Reading an antibody interface with a Nocardia protein

The target is a nuclear transport factor 2 family protein from Nocardia, or possibly one domain of it: MGAENYKQLMQTVFAELAQGRPARLFEIMADDCRWTVIGTTPWSGHHAGRQAIDDFVEMVDRRFTGRITSTADRFIAEGEYVVVQFHGHATTTEGRPYNNTYCWVCRLIDGKLRQITEYADTQLAMTTLFSS

The starting antibody Fv, with chains VH and VL: VH: DVQLQESGPSLVKPSQTLSLTCSVTGDSKRINYLSWIRKFPGNRLEYMGFVKNNGFSYYNPSLKSRISITRDTSKNQYYLDLNSVTTEDTATYYCANYPLGYWGQGTLVTVSA VL: DIVLTQSPATLSVTPGNSVSLSCRASQSIFNLLHWYQQKSHESPRLLIKYASRLMSGIPSRFSGSGSGTDFTLSINSVETEDFGMYFCQQDYGLPVTFGGGTKLEIK

A model of the two together, with the target as the first chain:
Amino acid sequence: MGAENYKQLMQTVFAELAQGRPARLFEIMADDCRWTVIGTTPWSGHHAGRQAIDDFVEMVDRRFTGRITSTADRFIAEGEYVVVQFHGHATTTEGRPYNNTYCWVCRLIDGKLRQITEYADTQLAMTTLFSS
Amino acid sequence: DVQLQESGPSLVKPSQTLSLTCSVTGDSKRINYLSWIRKFPGNRLEYMGFVKNNGFSYYNPSLKSRISITRDTSKNQYYLDLNSVTTEDTATYYCANYPLGYWGQGTLVTVSA
Amino acid sequence: DIVLTQSPATLSVTPGNSVSLSCRASQSIFNLLHWYQQKSHESPRLLIKYASRLMSGIPSRFSGSGSGTDFTLSINSVETEDFGMYFCQQDYGLPVTFGGGTKLEIK
């Protein structure tokens, strides 16, 4: 399976994420997928396997009200990797906007998402989600 | 301001379903995330679960097969159902808008034959 | 589950003196630790969130500190209305858990 096919797969995932629908993302995840978040925030670290990822998603989701959307800006594919630059829109349970900018380095094997490494503005995360 | 008030029976028999209502008054749009918490005799607090205004819910695994938390947005009411109760479910039950810090007054429910 | 251990279980103090209440987590919870006060026949009242952020309307004699596993609630110059139960609560992990409480009572 070539890099262009993996790029197209991630494009279908982000078409749904732009509408706040994450189900396709979780459908293509391998059972042993690892989601790594950079930095030293409360969300940072390695979330490996279905249970850990479900727990991480719950930690994220309970901070926000309404729909969380992610809008892709660029896809770059090479080998087993697809890099997606995107921006997010979310509102905290206290009514504050949280509109971070992201880069995912995704590794795909046999049509399944095996790794996500998530880069984001950790200063925005700390100031909006975990402090004042 | 937002005000939360629990209501329901104060006495429930073992094996029955405990059903409670949380009524929200005042600025109800501030309630995005409604939780149920209970306080046992001896001051131990247990987080039971939540429901969000979009219908998504979470249940403490210790209660997962017995608990349901739902809402009726048209009435600004939230519901707790706890099935197959035993005397160990005797507690004061609170609804709360975690993490904003709004708590109801609590209602004592005694489970007794 | 993440266990929160509060100490001491009971703390006796003469009004006007200062006290510190401890909460220790069984694993790092970063700063995702909140403090509640509960007086007799009342519901819990949120005092401090994110370890150190004082909630609006809470007297400035209350403060919180700590991160990781060790957290402290401090009351400078305790007043008679401060007596009651104090609970810590973490929201880093699921399920959300509470400490066993510290009873603050008049000496």

The site combines a helical stretch bearing Glu58, Asp61, Arg62 and Arg63 with loops around Pro42, Thr65, Glu94 and Phe130. Antibody residues are marked VH or VL and numbered sequentially along each chain; unmarked residues are the target's. All structures and binding effects are computational predictions, with no experimental measurements involved. Each candidate is built on and compared with the current lead, initially the starting design.

1. What happens when VL phenylalanine 30 changes to valine? Result: The substitution is predicted to be deleterious. This CDR-L1 ring rests against Thr41 and Pro42. Valine may be too short to cover them, though the candidate cannot be placed reliably enough to tell.

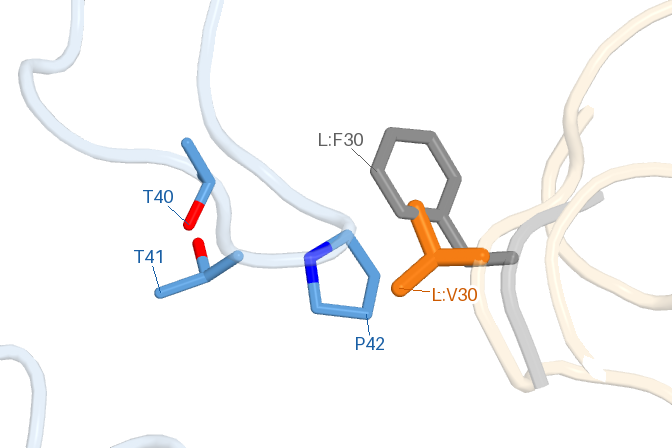
VL phenylalanine 30 to valine near Thr41 and Pro42, with the old side chain gray, the new one orange and target residues blue. These views use one predicted model apiece and draw its polar contacts as dashes; the discussion ignores those that don't recur across predictions.

2. Next, what about VH tyrosine 33 to phenylalanine with VL tyrosine 92 to asparagine? Result: Predicted affinity falls. The original rings lie against Arg62 and Pro42, respectively. One substitution removes a hydroxyl and the other an aromatic surface, but the binding geometry becomes uncertain and neither can be singled out.

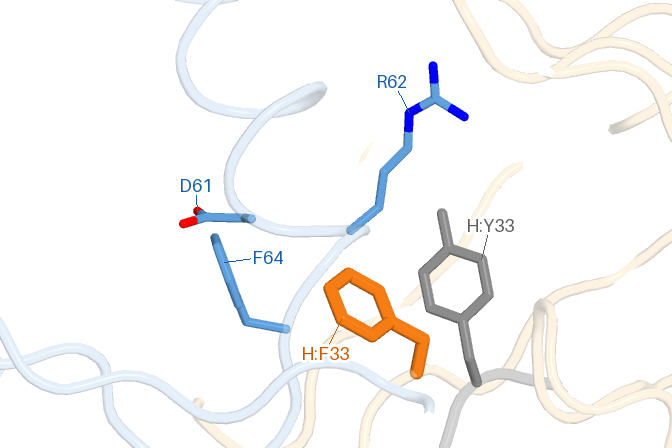
VH tyrosine 33 to phenylalanine, beside Asp61, Arg62 and Phe64.

3. How does VH tyrosine 33 to tryptophan fare alone? Result: It is predicted to weaken binding. No dependable arrangement emerges to replace the tyrosine's contact with Arg62. The broader ring may fit poorly at this CDR-H1 position.

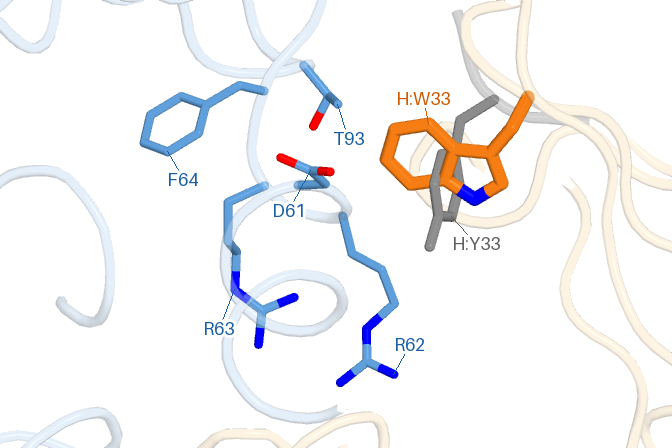
VH tyrosine 33 to tryptophan, with Asp61, Arg62 and Arg63.

4. What follows from VL leucine 32 to glutamine plus VL glycine 93 to proline? Result: The modelled interface deteriorates, and its geometry is unresolved. The leucine sits against Pro42 and Phe130, while the glycine has no persistent target contact. A polar amide on that hydrophobic patch or a stiffer CDR-L3 could be responsible.

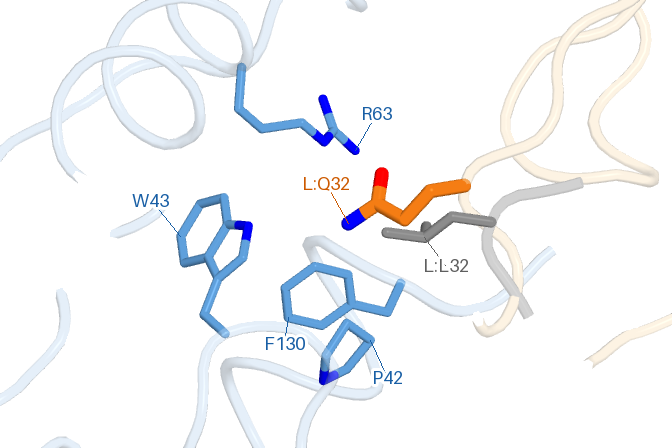
VL leucine 32 to glutamine, near Pro42 and Phe130.

5. What do VH phenylalanine 56 to tyrosine and VL asparagine 31 to phenylalanine do together? Result: The pair is predicted to be neutral. VH Tyr56 keeps the packing on Glu58 and adds a hydrogen bond to it. VL Phe31 trades a hydrogen bond with the Phe130 backbone for packing against Pro42, Met126 and Phe130. Gains and losses may cancel, and the starting design remains the current lead.

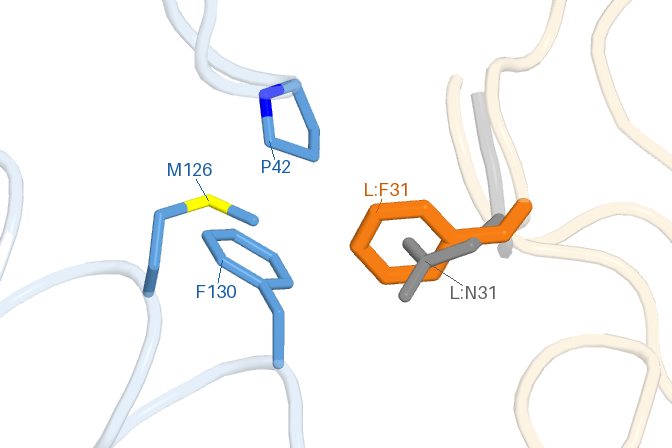
VL asparagine 31 to phenylalanine, with Pro42, Met126 and Phe130.

6. What is the effect of VL aspartate 91 to tryptophan? Result: The predicted effect is negative. This CDR-L3 aspartate forms a salt bridge with Arg63, and its backbone hydrogen-bonds to Arg62. Lost charge and added bulk are both plausible causes, but there is no trustworthy model of the new contacts.

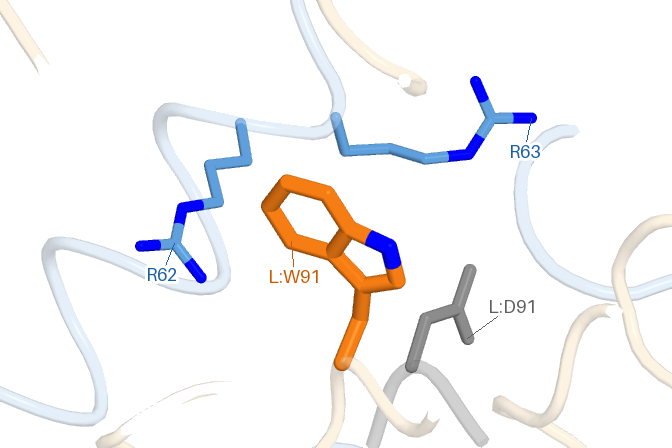
VL aspartate 91 to tryptophan, beside Arg62 and Arg63.

7. And VH tyrosine 58 to arginine, in CDR-H2? Result: Predicted affinity rises, and this candidate becomes the current lead. The tyrosine has no lasting contact; the arginine only grazes Asp54, Asp55 and Glu58, although its positive charge may suit that acidic patch. Elsewhere, VH Tyr33 gains a hydrogen bond to the Arg62 backbone, VH Tyr98 meets Arg62 and VL Leu94 meets Asp55. VH Lys52 loses its hydrogen bonds to the Asp61 and Phe64 backbones.

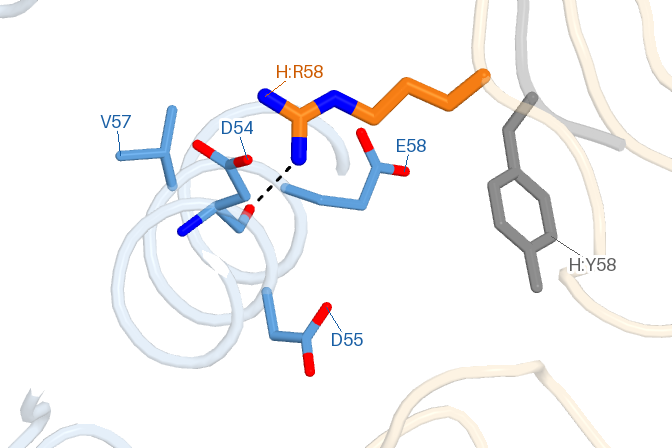
VH tyrosine 58 to arginine, with Asp54, Asp55 and Glu58.

8. Where does VL aspartate 91 to glutamate take the design? Result: Predicted affinity is essentially unchanged, so aspartate stays. The longer acid preserves the Arg63 salt bridge and the backbone hydrogen bond to Arg62, while Arg63 swaps VH Tyr98 for VL Tyr50 as a partner. Set beside tryptophan, this suggests that either acid can serve here.

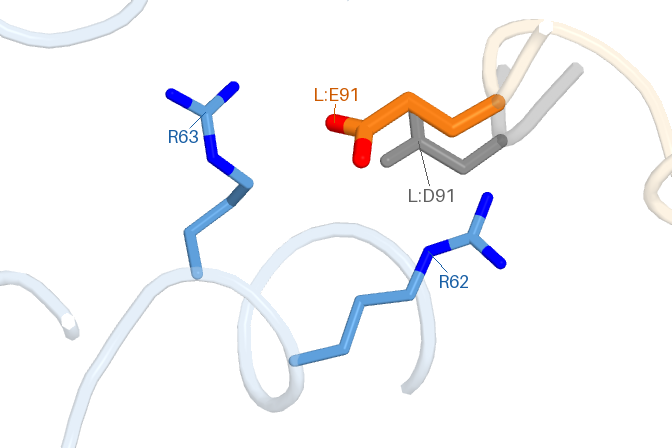
VL aspartate 91 to glutamate, beside Arg62 and Arg63.

9. What comes of VH tyrosine 98 to phenylalanine, in CDR-H3? Result: The predicted effect is neutral, and the substitution is not kept. The tyrosine lies against Arg62 and hydrogen-bonds to Arg63, whereas phenylalanine holds no consistent contact. Those interactions apparently contribute little on balance.

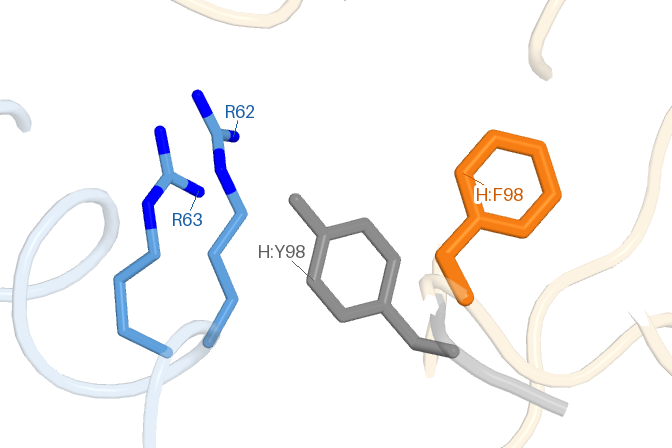
VH tyrosine 98 to phenylalanine, near Arg62 and Arg63.

10. How about the neighbouring VH proline 99 to glutamate? Result: The modelled interface neither improves nor deteriorates, and proline stays. Contact with Thr93 gives way to salt bridges with Arg62 and Arg63. However, VH Tyr33 loses its bond to the Arg62 backbone and VH Tyr98 shifts its hydrogen bond from Arg63 to Arg62, so the new acid may mostly displace existing interactions.

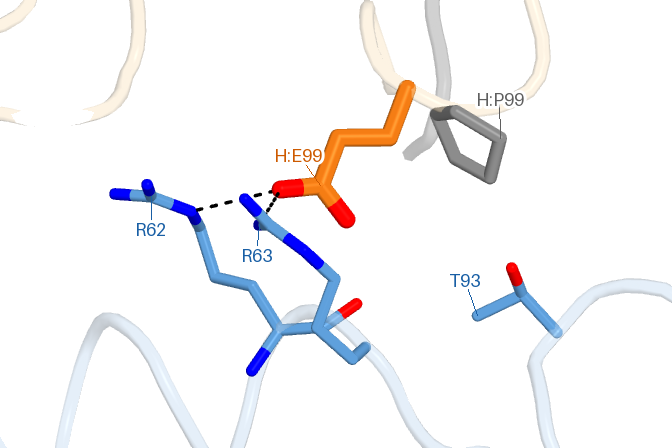
VH proline 99 to glutamate, with Arg62, Arg63 and Thr93.

11. What happens with VH tyrosine 33 to lysine and VL tyrosine 92 to phenylalanine? Result: The combination is predicted to be neutral and is not carried forward. VH Lys33 forms a salt bridge with Asp61 but gives up the tyrosine's packing on Asp61 and Arg62 and its bond to the Arg62 backbone. VL Phe92 still covers Pro42 and Met59, but its backbone no longer bonds to Arg62. The separate effects are unknown.

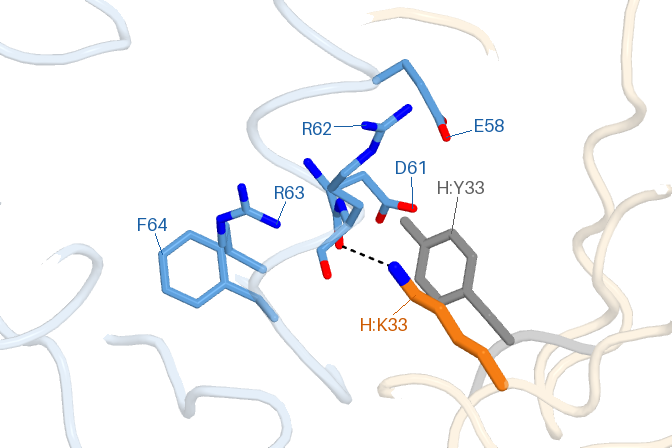
VH tyrosine 33 to lysine, near Glu58, Asp61 and Arg62.

12. What about VH asparagine 32 to tyrosine alongside VL leucine 94 to valine? Result: The modelled interface improves greatly, and both substitutions enter the current lead. VH Tyr32 still touches Thr65, while the asparagine's hydrogen bond to the Phe64 backbone passes to VH Tyr33. VL Val94, like leucine, sits against Asp55 and Glu58, and the adjacent VL Gly93 gains a backbone hydrogen bond to Arg62. The loops may settle better, but these modest shifts neither explain so large a gain nor assign it to one substitution.

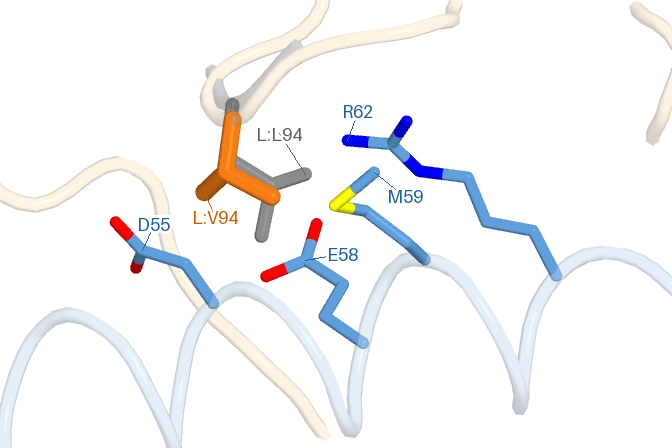
VL leucine 94 to valine, with Asp55, Glu58 and Arg62.

13. How do VH asparagine 53 to valine and VL phenylalanine 30 to methionine fare? Result: They are predicted to weaken binding and are dropped. VH Val53 loses a faint contact with Thr65, while VL Met30 still reaches Thr41 and Pro42. VH Arg58 also loses a hydrogen bond to the Asp54 backbone, and VL Tyr92 leaves Met59. A preference for a ring at VL position 30 would fit this and candidate 1, but the VH substitution could be responsible here.

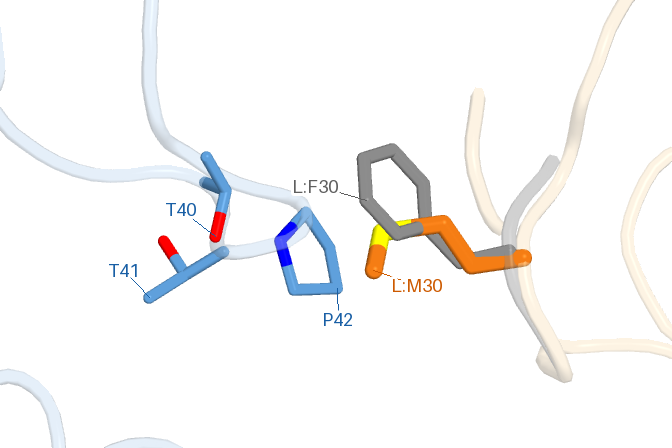
VL phenylalanine 30 to methionine, near Thr41 and Pro42.

14. What does VH tyrosine 33 to arginine do? Result: Predicted affinity rises sharply, making this the current lead. Arginine gives up hydrogen bonds to the Asp61, Arg62 and Phe64 backbones, but forms salt bridges with Glu58 and Asp61 while still lying against Arg62. VH Pro99 also gains contact with Thr93, and the VL Tyr92 backbone bonds to Arg62. Reach and charge together probably matter: the other rings lack the charge, and lysine, tried in a different background, engages only Asp61.

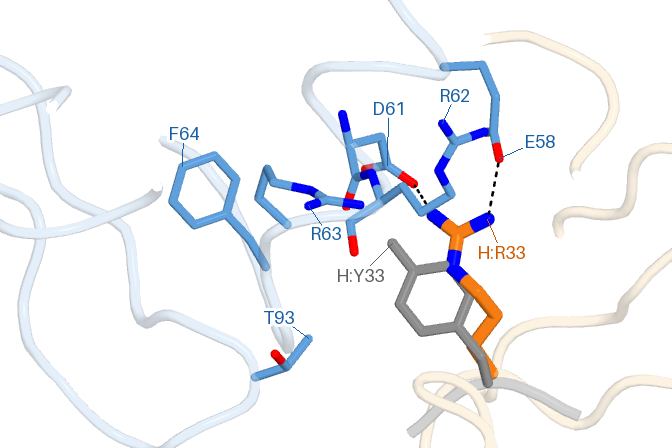
VH tyrosine 33 to arginine, with Glu58, Asp61 and Arg62.

The best design overall is candidate 14, which carries VH Tyr32, VH Arg33, VH Arg58 and VL Val94. Its interface is modelled with confidence and is predicted to be far better than the starting one.

Its sequence is: VH: DVQLQESGPSLVKPSQTLSLTCSVTGDSKRIYRLSWIRKFPGNRLEYMGFVKNNGFSRYNPSLKSRISITRDTSKNQYYLDLNSVTTEDTATYYCANYPLGYWGQGTLVTVSA VL: DIVLTQSPATLSVTPGNSVSLSCRASQSIFNLLHWYQQKSHESPRLLIKYASRLMSGIPSRFSGSGSGTDFTLSINSVETEDFGMYFCQQDYGVPVTFGGGTKLEIK

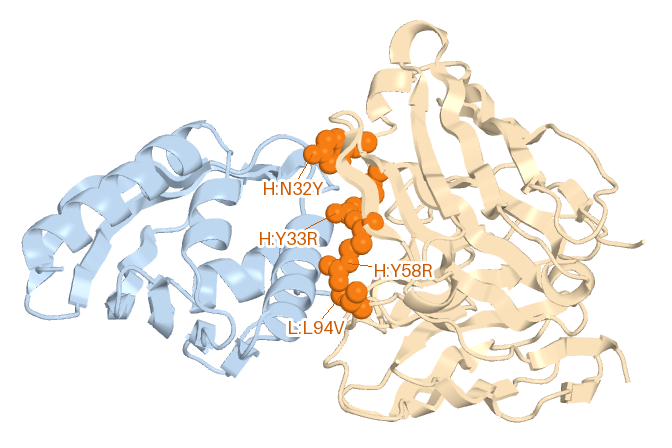
The whole final complex, with the target pale blue, the antibody pale orange and side chains that differ from the start shown as orange spheres.

What does this target want from a binder? The predictions favor positive charge along the acidic helix: VH Arg33 at Glu58 and Asp61, VH Lys52 at Asp61, and VH Arg58 at Asp55. They favor an acid at VL position 91 facing Arg62 and Arg63, with the CDR-L3 backbone available to bond to Arg62. Around Pro42 and Phe130, the preferred design keeps the hydrophobic cover of VL Phe30, VL Leu32 and VL Tyr92, while VL Lys49 and VL Arg53 pair with Glu94. VH Tyr32 at Thr65 and VL Val94 at Asp55 and Glu58 are favored as a pair.

The predictions argue against valine at VL position 30 and tryptophan at VH position 33 or VL position 91. Polar replacements at VL positions 32 and 92 are also suspect, though tested only in combinations. Extra salt bridges need not bring a predicted gain when other contacts are lost in exchange.